# Minibinder design review: YgiT-type zinc finger domain-containing protein

The target is a YgiT-type zinc finger domain-containing protein from unclassified Lachnospiraceae.

Target sequence: MKTCICDKCKKEIKINIEEMVIGHDNDGEEIIEQFFICPECNAHYTVFISDKFMRTKMRIMQGLMGKTYNQNARNALLKEMQEHFKKLKAKYNRT

Starting binder: EDLFELFFELIEIVEKLMKKGSKKSVRRSIIEELEKFIEEAEEEKVYIGAVTEVLFFANILIQSIKRAFGLKDEELKFRFRLN

Here is the predicted structure of the unmutated complex.
Amino acid sequence: MKTCICDKCKKEIKINIEEMVIGHDNDGEEIIEQFFICPECNAHYTVFISDKFMRTKMRIMQGLMGKTYNQNARNALLKEMQEHFKKLKAKYNRT
Amino acid sequence: EDLFELFFELIEIVEKLMKKGSKKSVRRSIIEELEKFIEEAEEEKVYIGAVTEVLFFANILIQSIKRAFGLKDEELKFRFRLN
């Protein structure tokens, strides 16, 4: 089995992905973080944060996959989601 | 659970889903990006920071395909909730 290197402690470790509700928006919709923690140094690694904006963009991506595929539209949408993800990480102190 | 096993399962799921559809270019793009990550990871030590970036995109692509083809969350080992 292949292991990964923790950026902080430099040890080889195996990772397990976890999920947790980390908040709710003004409409009461859950904000869900997908993450893992280094078992040796407890460094926190955030993979994804799902809020209403991200879920809406994922539904738009679904439309792109189910119709005439447009790589430029896909890439623009992915970039938009990546920028929003950076804002979410900052908001929830995950940087 | 082994990270590379998850990526290989994702590739198999994408291949299975796309065999039902006619979206050849979508299938090729997704599979190529996942295979590229696996090849790079096998050639060098992989830092967890790089893994998180790949998983971010894998989550988006797999969830989009899942909704487009009506798959349930229990058909994937990779647990991610939408809505």

All structures and binding effects described here were computed, not measured.

## Helix 3 and the loops on either side

Trial 1 put F56→V/R67→Q/F78→I into the binder, and the predicted interaction with the target suffered. Binder F56 had nestled among target F48, M54, M81, Q82 and F85, while F78 had touched target I17. R67 had contacted target Q62 and sat near the like-charged R59. The variant could not be placed reliably. Losing aromatic bulk may have outweighed any relief of repulsion, and the starting binder remained the working design.

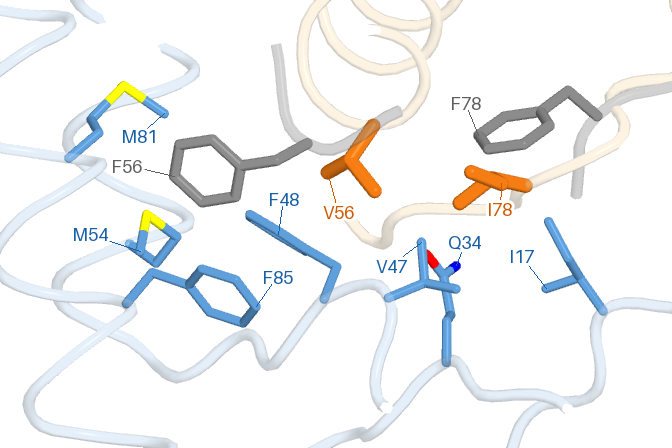
F56→V and F78→I near target I17, F48, M81 and F85, with old side chains gray, new ones orange and target residues blue. Dashes in these pictures mark polar contacts in a single prediction; the text goes by what most predictions agree on, which may be fewer bonds.

In trial 2, there was reason to expect weaker binding from Y47→R/I48→S/F56→Y. Binder Y47 had rested on target I5 and D7. Binder I48 had hydrogen-bonded through its backbone to both and packed against target I5, C6, I13, F36 and Y45. All three replacements were more polar, possibly a poor match for these largely nonpolar contacts, but no trustworthy pose emerged to show it.

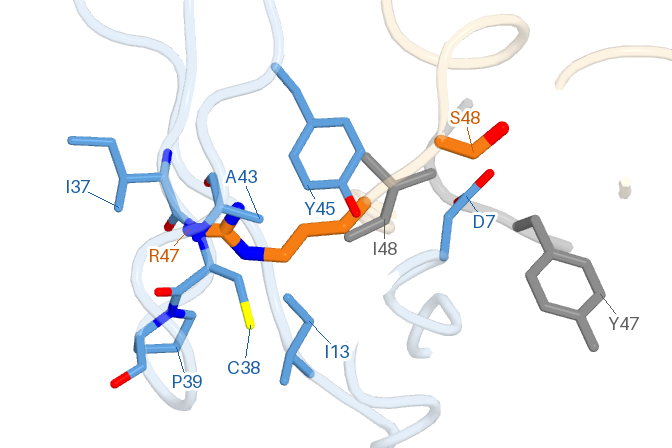
I48→S and Y47→R laid onto the earlier pose, near target D7, I13 and Y45.

Trial 3, F56→Y/F78→S/R81→G, reduced predicted binding and left the docking uncertain. Tyrosine added a hydroxyl to the ring that had sat in the target's hydrophobic groove, and serine removed the ring that had met target I17. Binder R81 had only grazed target E19, E30 and I32, though glycine could also have loosened its loop.

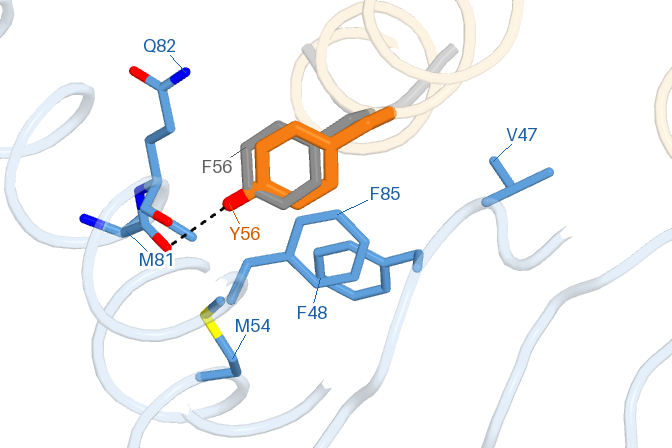
F56→Y beside target F48, M54, M81 and F85.

The combination in trial 4, D2→Y/E33→A/T52→I, was predicted to be affinity-reducing. Of these binder residues, only T52 had made steady contact, against target F36, Y45 and V47. The larger isoleucine may have crowded that spot, although the model settled on no dependable arrangement.

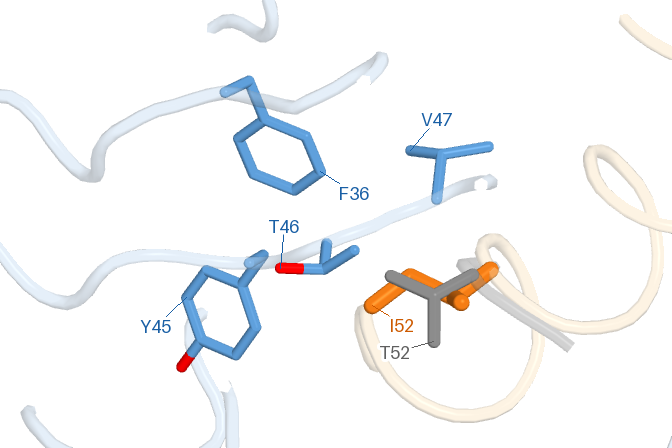
T52→I against target F36, Y45 and V47.

With E5→W/S29→M/F56→V in trial 5, modelled binding went down relative to the working design. Binder E5 and S29 had not engaged the target consistently, and the variant's position was again unresolved. Suspicion fell on valine, shared with trial 1 and probably too short to span the groove from target F48 to F85.

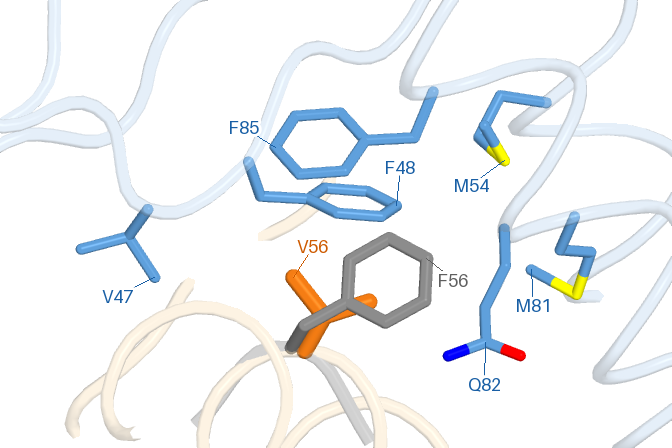
F56→V near target F48, M81, Q82 and F85.

In trial 6, the predicted interaction between the target and the L3→Q/I60→L/R79→L variant suffered. Binder I60 had fitted among target F48, M58, M61, L78 and M81, whereas L3 and R79 had no lasting contacts. Leucine preserved size but moved the branch point, so shape may have mattered here. With no reliable complex, an effect of the other mutations could not be excluded.

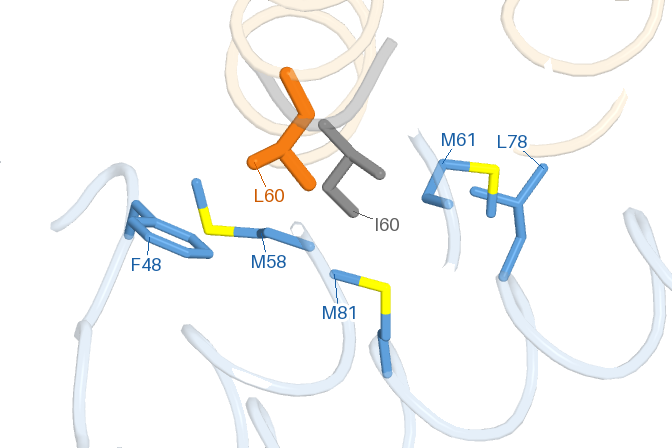
I60→L among target F48, M58, M61, L78 and M81.

For trial 7, T52→W/F56→M/R79→H, the expectation was weaker binding. Tryptophan demanded much more room than threonine had occupied against target F36, Y45 and V47, and methionine replaced the flat F56 ring with a flexible chain. Either could have disturbed the fit, and the binder found no convincing placement.

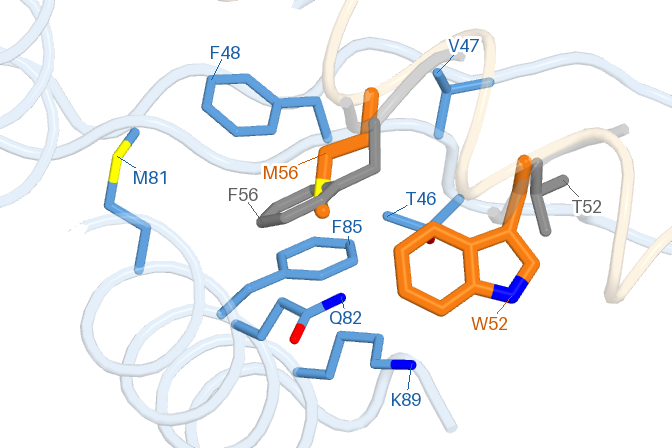
F56→M and T52→W near target T46, V47, F48 and F85.

What F56→R/L61→V/S64→D did in trial 8 was lower predicted binding. Binder S64 had lain against target M61 and Q62, and L61 had just brushed target M65. No clear binding mode remained. Charges at binder positions 56 and 64 would plausibly have been costly, since burying them strips away water without an obvious ionic partner to compensate.

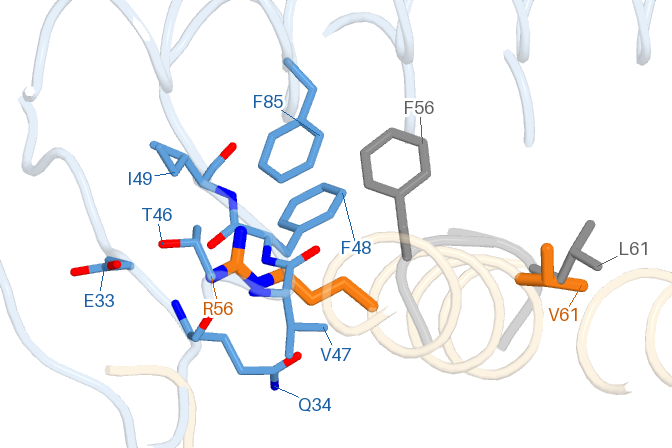
F56→R and L61→V laid onto the earlier pose, near target Q34, V47, F48 and F85.

Trial 9, F4→V/F57→M/I60→T, was also affinity-reducing in the predictions. Binder F57 and I60 had both leaned on target L78, while F4 had no regular partner. Threonine offered the methionine-rich site around position 60 less nonpolar surface, a possible explanation that the uncertain pose could not confirm. The working design was still the starting binder.

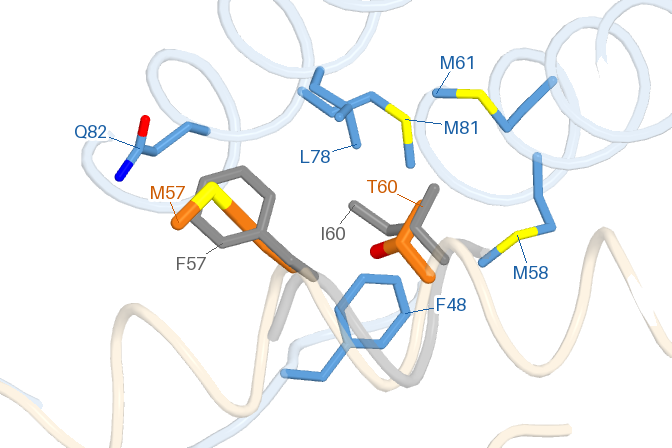
I60→T and F57→M near target M58, M61, L78 and M81.

## The target's strands and the adjoining groove

Trial 10 introduced E43→K/I48→A/R79→T, and computed binding went up. Binder A48 kept the backbone hydrogen bonds to target I5 and D7 and the packing on F36 and Y45, while giving up packing on I5, C6 and I13. Positions 43 and 79 made no steady contact before or after.

Elsewhere, binder T52 reached target T46, A68 met target M65, and R81 formed a backbone hydrogen bond with target Q34. The smaller alanine may have let helix 3 settle more comfortably, though it was not tested alone. All three mutations entered the working design.

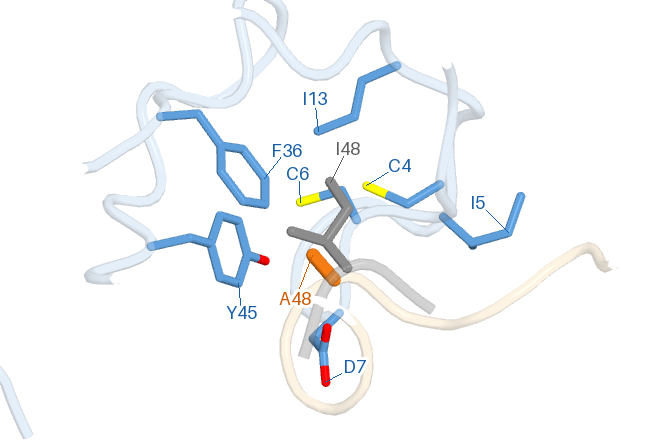
I48→A near target I5, D7, F36 and Y45.

In trial 11, the predicted interaction suffered badly with A48→V/F56→I/R81→M, and the complex became poorly defined. Valine put a branched side chain back where alanine had sat against target F36 and Y45. Isoleucine removed the ring facing target F48 and F85, and methionine replaced the arginine linked to target Q34. Their separate costs were unknown.

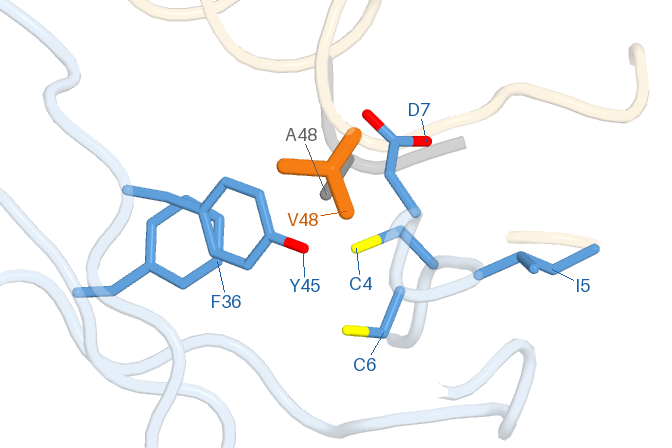
A48→V beside target I5, D7, F36 and Y45.

Trial 12 gave reason to expect that E42→L/F56→S/L82→G weakened binding, though this variant had an interpretable pose. Binder S56 hydrogen-bonded to the backbone of target V47 but left phenylalanine's groove contacts behind. G82 exchanged leucine's packing on target Q34, F48 and M58 for a backbone hydrogen bond with target E19, and position 42 lost its faint touch on target M1 and K2.

Binder K45 gained contact with target I5, but I60 lost target M61 and L78. The new hydrogen bonds apparently did not repay the missing hydrophobic packing.

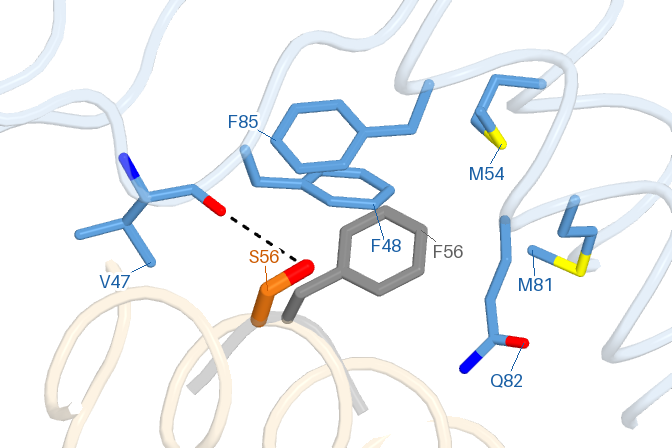
F56→S near target V47, F48, M81 and F85.

## Helix 1, helix 3 and the interface edges

In trial 13, L3→F/A68→L/N83→R left predicted binding essentially as it was. Binder N83 had skimmed target I32, Q34 and S50, whereas R83 packed against target E19 and formed a salt bridge with it. Meanwhile, position 3 lost target M1, L68 only grazed target Q62 and M65 where alanine had packed on M65, and binder S64 lost target M61. Gains and losses may have cancelled, and the trial 10 variant stayed the working design.

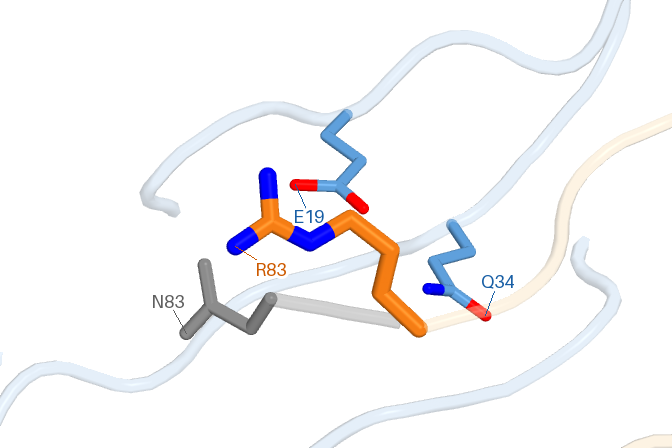
N83→R near target E19 and Q34, with the old binder laid onto the new pose.

The mutations of trial 14, F8→L/E12→D/N59→I, were predicted to be strongly affinity-enhancing, and the pose shifted. Binder positions 8 and 12 had lacked steady contacts, but now L8 packed on target N75 and D12 formed a salt bridge with target R74. On helix 3, I59 traded asparagine's hydrogen bond to target Q34 for packing on Q34, V47 and F48, a largely nonpolar patch suited to isoleucine.

Binder F4 gained target L78 and K79, and F7 also reached L78. In exchange, binder F57 lost that leucine and F56 lost target M54 and M81. Broader engagement of helix 1 probably contributed, but no mutation could be credited individually. This variant became the working design.

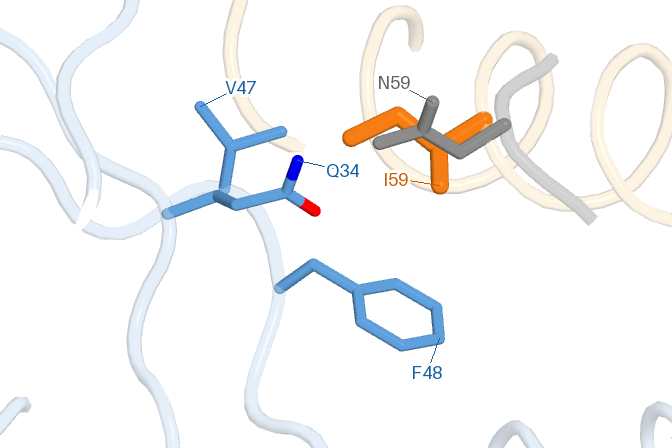
N59→I against target Q34, V47 and F48.

With E15→G/M18→I/S64→P in trial 15, modelled binding fell sharply. Binder E15 had packed on target M65, hydrogen-bonded to the backbone of G66, K67 and T68 as well as to T68 itself, and paired with R74. Glycine managed only a slight touch on target Y69. Binder I18 kept target M65 but lost G66, while P64 extended serine's contact with target M61 to M58 and Q62.

Binder I11 picked up target Y69 and E42 reached target K2, but F4 and L8 lost their hold on target L78, K79 and N75. Removing the glutamate's network was a likely cause, although glycine and proline could also have destabilized their helices.

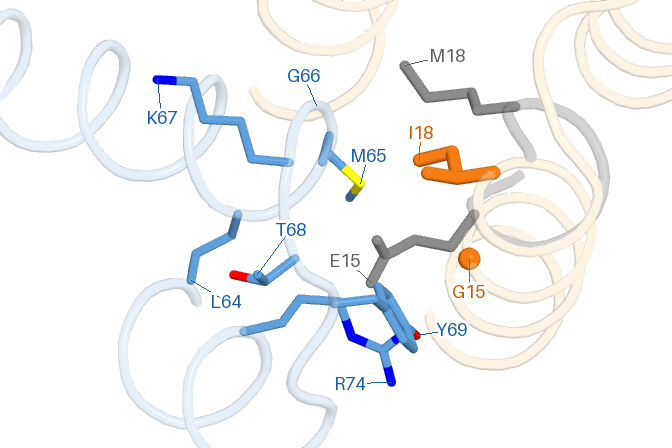
E15→G and M18→I near target M65, G66, K67, T68 and R74.

In trial 16, the predicted interaction of the M18→I/Y47→S/T52→A variant with the target suffered. Here binder I18 retained both target M65 and G66. However, S47 made only glancing contact where tyrosine had covered target I5 and D7, and A52 scarcely reached target F36, Y45, T46 and V47. Binder F4 gained target Q82, and K19 met target G66 and the T68 backbone, but these apparently failed to offset the thinner packing.

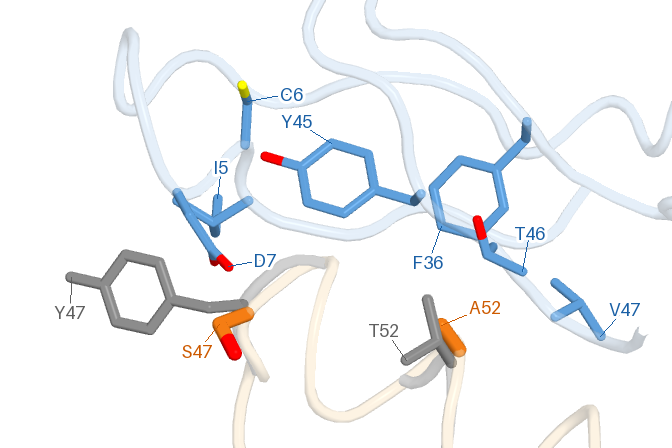
T52→A and Y47→S near target I5, D7, F36, Y45 and V47.

## What the predictions favor

The best design was that of trial 14, carrying F8→L/E12→D/E43→K/I48→A/N59→I/R79→T. Its interface was modelled with confidence, and its predicted binding was far better than the starting binder's.

Final binder: EDLFELFLELIDIVEKLMKKGSKKSVRRSIIEELEKFIEEAEKEKVYAGAVTEVLFFAIILIQSIKRAFGLKDEELKFTFRLN

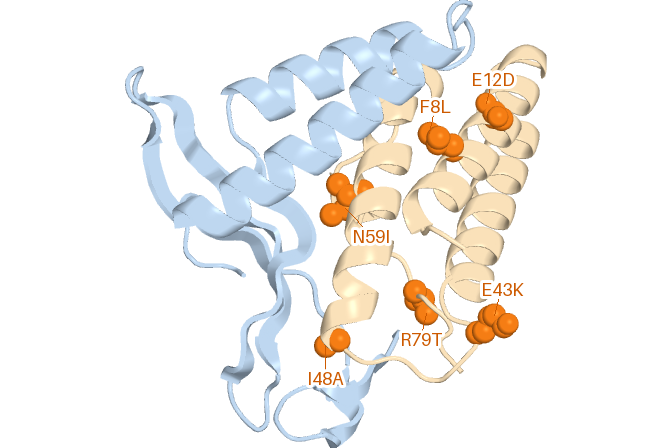
The final complex, with the target pale blue, the binder pale orange and side chains differing from the start as orange spheres.

Because mutations always came in groups, the preferences at individual positions remain inferences. Along the target's strands, the predictions favored backbone hydrogen bonds from binder residues 46, 48 and 49 to target I5 and D7. These were supported by a broad side chain at binder position 47, a small one at 48 and threonine at 52, where variants with either larger or smaller residues fared worse.

On helix 3, the favored arrangement was phenylalanine at 56 against target F48, Q82 and F85, isoleucine at 59 against target Q34, V47 and F48, and isoleucine at 60 against target F48, M58 and M81. Every variant that replaced F56 or I60 had weaker predicted binding.

On helix 1, the predictions favored hydrophobic residues at 4, 7 and 8 facing target N75, L78 and K79, and at 11, 14 and 18 around target M65. They also favored acidic residues at 12 and 15 for target R74, with E15 reaching the target's G66–T68 loop. They argued against charges in the hydrophobic groove, glycine or proline within the contacting helices, and giving up broad nonpolar packing for isolated hydrogen bonds.